Interviewer: How does a nanobody grip a helical surface where acids and lysines surround a little exposed hydrocarbon? That is the problem posed by this YdhG-like domain-containing protein.

The target is: MDKGGINNPEENKSASMQIDKIIKEERTWKGEILIKIRKVINETDPRIYEEVKWKKPSNPAGIPVWSYNGIICFGNILKNSVRLTFPKGVKVVDQDGLFNSRMDSKTVRAVDYFENDTIDEKKLTSVILQIIDMNEKNALKKK

The starting nanobody, numbered sequentially along its chain, is: DVQLQASGGGSVQAGGSLRLSCVASQNISNFLAMGWYRQVPGSQRERVALILGDVKFYAGSVEGRFTISRDNAKNSIYLQMNNLKPEDSAVYYCRAYLDRWYWGQGTQVTVSS

Designer: It has to cover the hydrocarbon without stranding polar groups. Here its CDR2 lies over target L129, CDR1 meets target K122 and T125, and CDR3 reaches target E43 and T44. Its framework R47 forms salt bridges with target D133 and E136. Every structure and outcome we discuss is a computed prediction, with no binding measured.

Interviewer: Binder R95, in CDR3, hydrogen-bonds to the backbone of target E43 and T44. Does R95->N improve complementarity?

Designer: No, predicted binding worsens sharply, and no reliable pose emerges. Asparagine is probably too short to reach those backbone carbonyls.

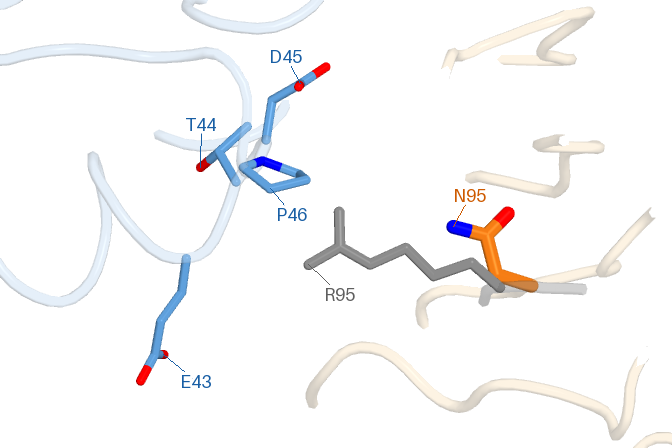
R95->N near target E43 and T44, with the old side chain gray, the new one orange and target residues blue. In every panel, a dashed line is a polar contact in that particular model; only those that persist from model to model count as bonds in the text.

Interviewer: Binder L32 and Y97 rest against target K122, L50 against L129, and F57 against D133. Does L32->H + L50->A + F57->L + Y97->W make it bind better?

Designer: No, it is predicted to bind far worse, with its placement uncertain. Alanine may leave target L129 uncovered, but the mutations arrive together, so none can be singled out.

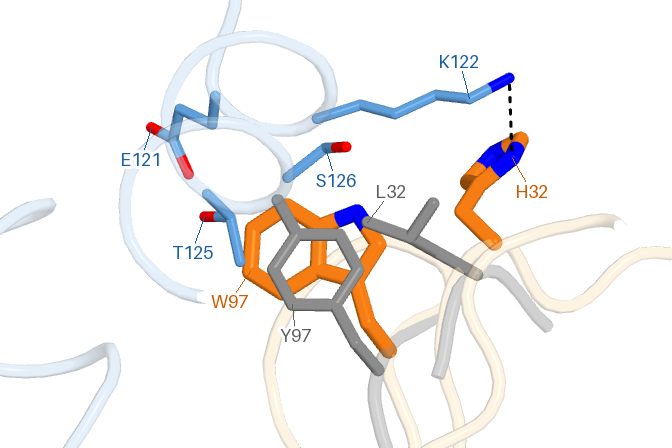
Y97->W and L32->H near target E121, K122, T125 and S126.

Interviewer: Binder A59, in CDR2, only grazes target E136. Does A59->P undermine what the baseline does well?

Designer: Yes, severely: the prediction no longer settles on a pose. So faint a contact hardly explains that. Proline may distort the binder's backbone.

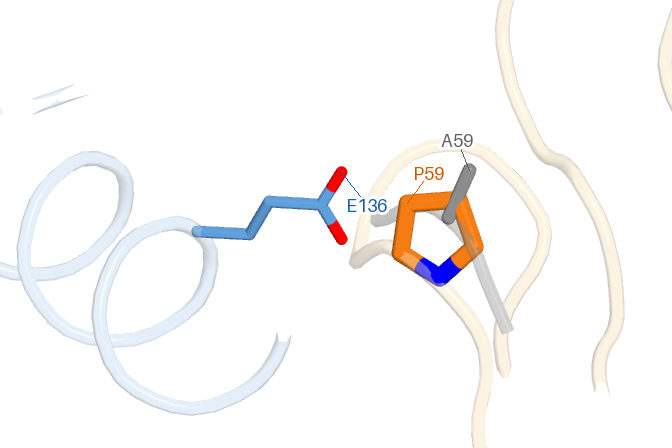
A59->P near target E136.

Interviewer: In CDR1, binder A33 brushes target L129. Does A33->P improve the fit?

Designer: No, the modelled fit is much poorer, with no dependable pose. Proline removes a backbone hydrogen-bond donor, which could disturb the strand leading out of CDR1.

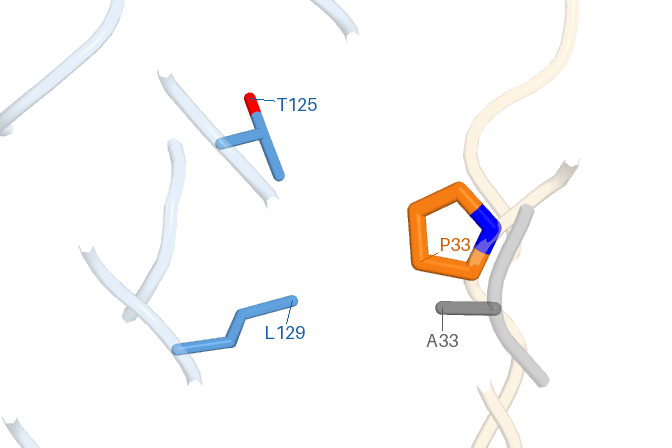
A33->P near target T125 and L129.

Interviewer: Binder L50, L52 and W101 all touch target L129, while R95 holds the target backbone. Is binding better with L50->V + L52->M + R95->L + W101->S?

Designer: No, it is expected to be far worse, and docking becomes uncertain. Leucine cannot make arginine's side-chain hydrogen bonds, and serine offers little of tryptophan's surface. Either loss could matter.

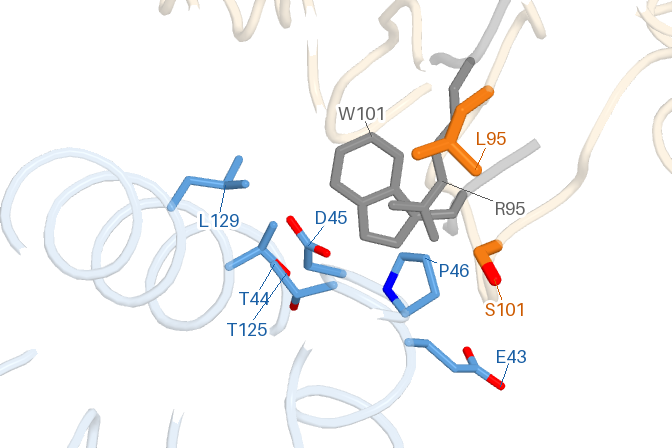
W101->S and R95->L near target E43, T44, T125 and L129.

Interviewer: R95->K keeps a positive charge by the backbone of target E43 and T44. Does it undermine the baseline?

Designer: Yes, predicted binding falls steeply, without a convincing pose. Charge alone seems insufficient. Arginine's flat guanidinium can span neighbouring carbonyls in a way that lysine's compact amine may not.

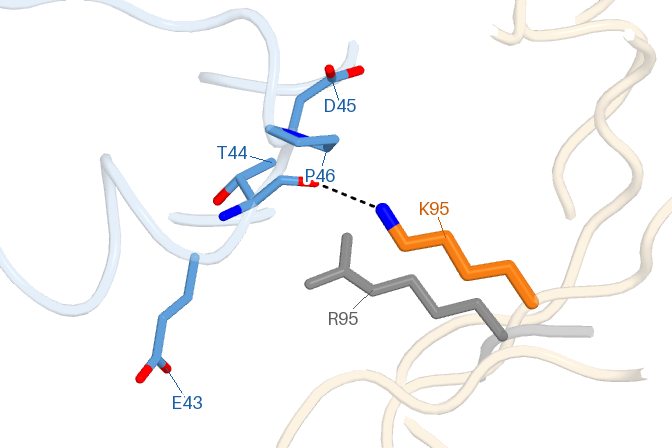
R95->K near target E43, T44, D45 and P46.

Interviewer: Binder L32 lies against target K122 and T125. Does L32->F improve complementarity?

Designer: Yes, predicted binding improves greatly, and this becomes the baseline. F32 keeps the same partners, and binder Y97 gains a hydrogen bond to target E121, though binder W101 loses its packing with target T44 and L129. The ring plausibly covers more of the lysine's hydrocarbon stem and the threonine's methyl group.

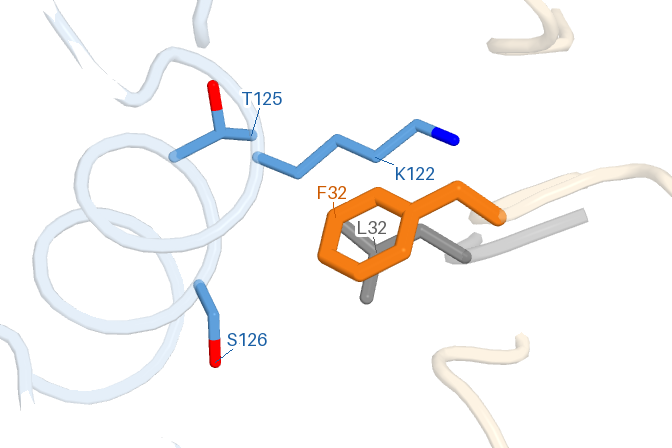
L32->F near target K122, T125 and S126.

Interviewer: Binder F32 covers that patch, L52 meets target S126 and L129, and Y58 and A59 skim the helix around D133 to K137. Does F32->Y + L52->S + Y58->D + A59->H bind better?

Designer: No, far worse in the prediction, with no clear pose. Serine may expose target L129, and aspartate brings negative charge near target D133, but their effects cannot be separated from the others.

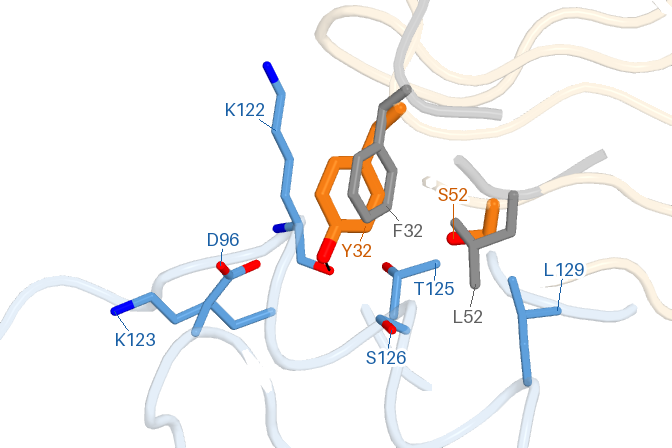
F32->Y and L52->S near target K122, T125, S126 and L129.

Interviewer: Binder G53, in CDR2, has no consistent contact with the target. Does G53->N undermine anything?

Designer: Yes, the modelled complex fares much worse. N53 just brushes target D96, outside the main site. That might reflect a shifted loop or pose, but the contacts leave the loss unexplained.

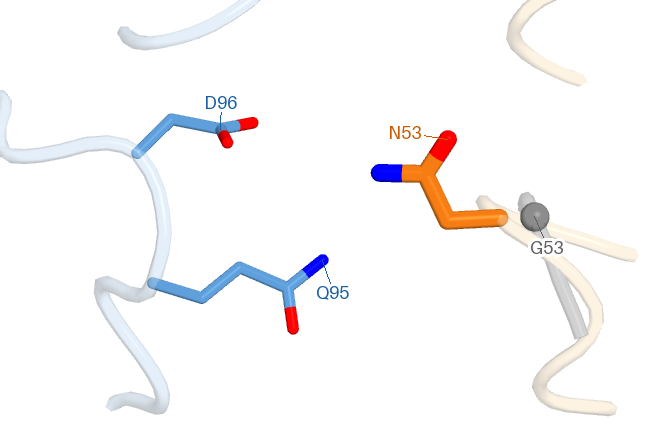
G53->N near target Q95 and D96.

Interviewer: R95->Q offers an amide to the backbone of target E43 and T44 in place of arginine. Does that improve complementarity?

Designer: No, predicted binding worsens greatly, and the pose is unresolved. With asparagine, lysine and glutamine all falling short, I infer that the site favors arginine's combination of reach, charge and donor geometry.

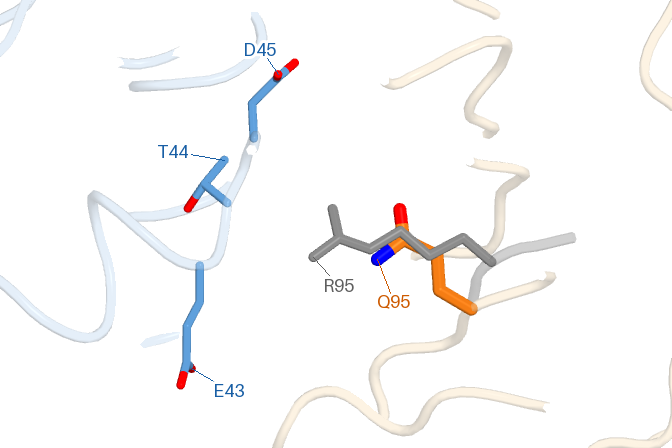
R95->Q near target E43, T44 and D45.

Interviewer: Binder L50 contacts target L129, F57 meets Q130 and D133, Y58 grazes D133 and K137, and W101 lies on E43 and T125. Does L50->W + F57->L + Y58->E + W101->Y raise binding?

Designer: No, it drops sharply in the prediction, leaving no trustworthy pose. Tryptophan might crowd target L129, or glutamate might repel target D133. This variant cannot tell us which, if either.

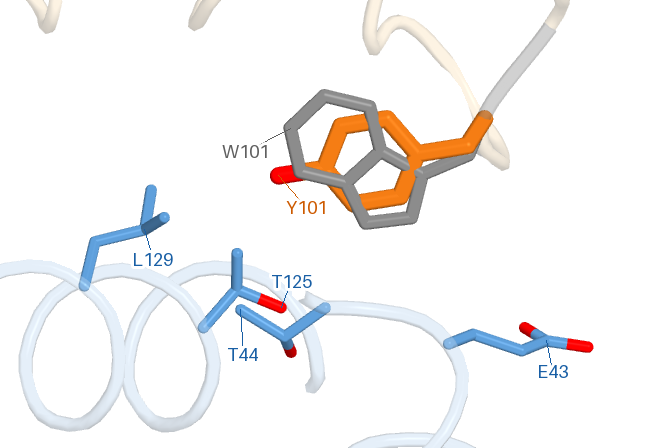
W101->Y near target E43, T44, T125 and L129, with the variant laid onto the baseline's pose.

Interviewer: F32->E puts an acid where the binder's ring meets target K122 and T125. Does it undermine that contact?

Designer: Yes, the predicted loss is large, and no firm pose remains. A nearby lysine does not guarantee a salt bridge. This position probably faces its nonpolar stem, where burying a carboxylate is costly.

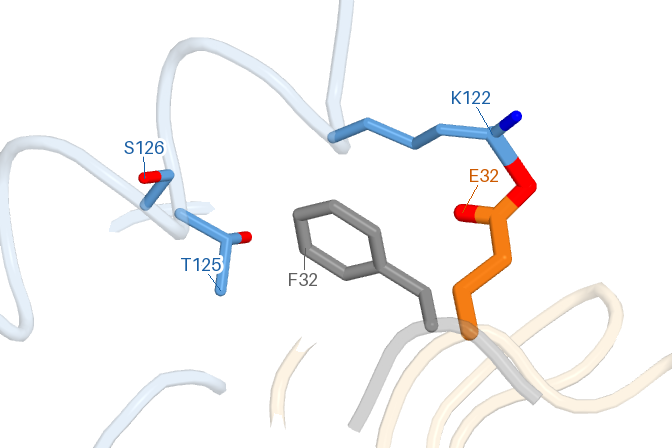
F32->E near target K122, T125 and S126.

Interviewer: Binder L50 sits on target L129 and F57 on Q130 and D133, while A59 and L98 lightly touch E136 and K122, respectively. Does L50->M + F57->R + A59->V + L98->F fit better?

Designer: No, the computed fit is far worse, and the pose is in doubt. Arginine could in principle pair with target D133, but any benefit is hidden. The combined changes may disrupt packing around the helix.

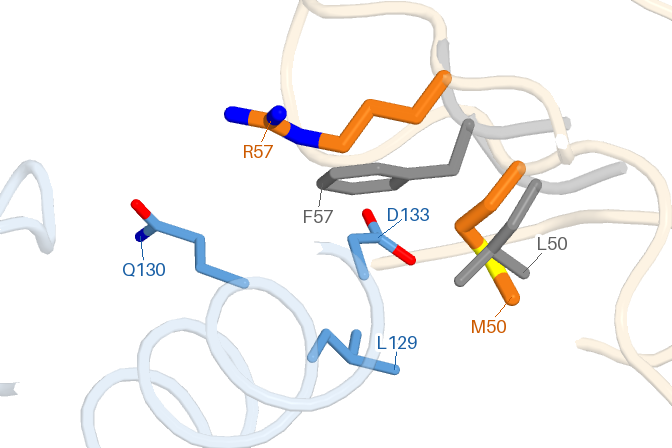
F57->R and L50->M near target L129, Q130 and D133.

Interviewer: Binder F32 and Y97 flank target K122, with Y97 also bonding to E121. Binder L50 covers target L129, and R95 holds the E43 and T44 backbone. Does F32->S + L50->P + R95->K + Y97->D bind better?

Designer: No, it is predicted to bind much worse, with no settled pose. R95->K was damaging alone and may be sufficient here, though losing the aromatic rings and adding proline could contribute.

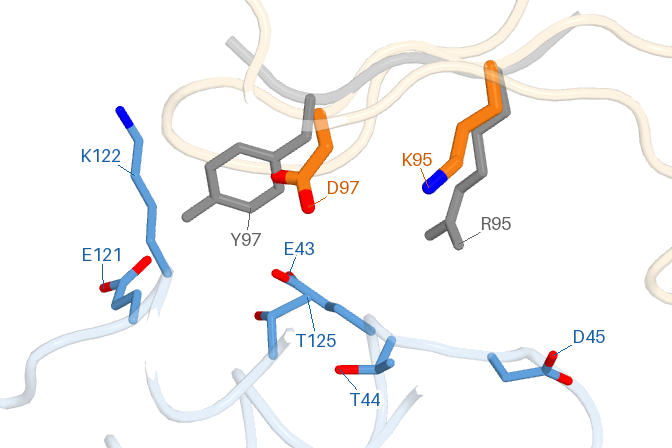
R95->K and Y97->D near target E43, T44, E121 and K122, with the variant laid onto the baseline's pose.

Interviewer: F32->N swaps the binder's ring for a neutral amide beside target K122 and T125. Does it undermine the baseline?

Designer: Yes, heavily, and the predicted placement becomes unreliable. So glutamate's charge was probably not the whole problem. The patch appears to need nonpolar cover.

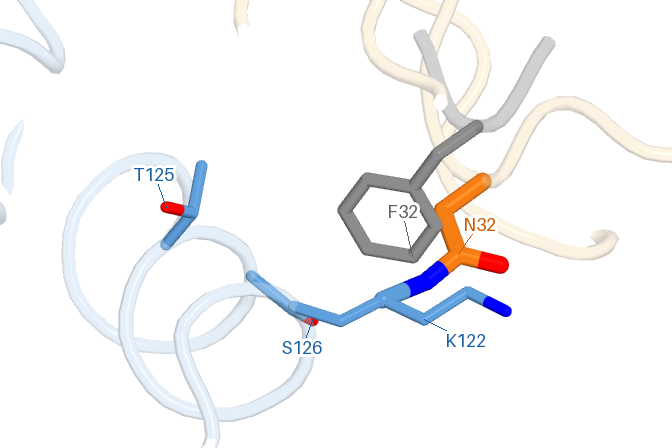
F32->N near target K122, T125 and S126.

Interviewer: Binder F57, in CDR2, leans on target Q130 and D133. Does F57->L by itself improve complementarity?

Designer: Yes, predicted binding improves, giving a new baseline. L57 contacts target L129 and D133, binder F32 adds target S126, and binder W101 regains target L129. The smaller, branched side chain may let the binder close more snugly around that leucine. This suggests that the earlier combinations containing F57->L suffered from their other mutations.

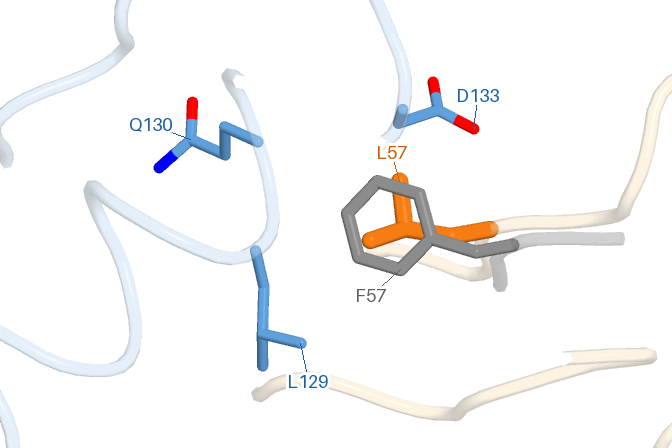
F57->L near target L129, Q130 and D133.

Interviewer: Binder F32 now touches target K122, T125 and S126, and Y58 bonds through its backbone to target K137. Binder G53 and V55 have no lasting target contacts. Does F32->L + G53->N + V55->T + Y58->M bind better?

Designer: Yes, predicted binding goes up, and these mutations are carried forward. L32 retains target K122 and T125, N53 brushes S126, M58 grazes D133 and K137, and T55 still has no regular partner. Binder L52 gains target Q130, and binder W101 regains target T44. The links from binder E63 to target K137 and from binder Y97 to target E121 disappear.

Better packing may offset those losses, but no single mutation earns the credit. G53->N hurt alone, and F32->L reverses an earlier gain, so their effects seem to depend on their neighbours.

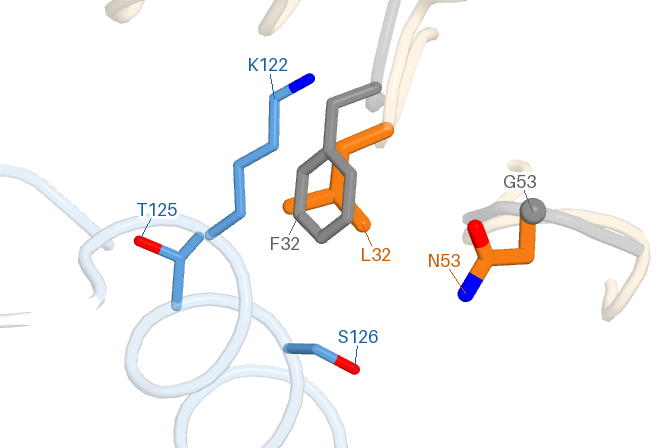
F32->L and G53->N near target K122, T125 and S126.

Interviewer: Which design is best overall?

Designer: That one, with a confidently modelled interface and far better predicted binding than the start. Its net changes are G53->N + V55->T + F57->L + Y58->M.

Its sequence is: DVQLQASGGGSVQAGGSLRLSCVASQNISNFLAMGWYRQVPGSQRERVALILNDTKLMAGSVEGRFTISRDNAKNSIYLQMNNLKPEDSAVYYCRAYLDRWYWGQGTQVTVSS

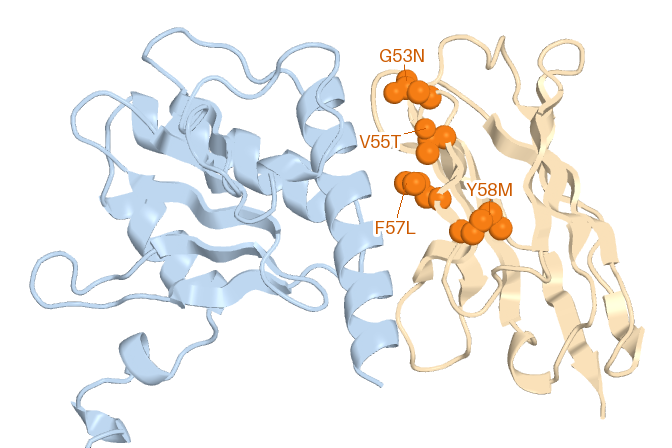
The final complex, with the target pale blue, the binder pale orange and side chains that differ from the start as orange spheres.

Interviewer: What does this target want from a binder?

Designer: The predictions favor arginine at binder position 95, bonding to the backbone of target E43 and T44, and phenylalanine or leucine at 32, against target K122 and T125. They favor nonpolar cover for target L129, supplied by binder L50, L52, L57 and W101, with leucine preferred to phenylalanine at 57.

Binder Y97 also lies against target K122 and T125, and binder R47 pairs with target D133 and E136. Their individual importance is less certain: like L50, L52 and W101, Y97 changed only in combinations, and R47 never changed.

The predictions argue against asparagine, glutamine or lysine at binder position 95, small polar or acidic side chains at 32, and proline at 33 or 59. Even on this charged surface, they favor close nonpolar packing anchored by a well-placed arginine.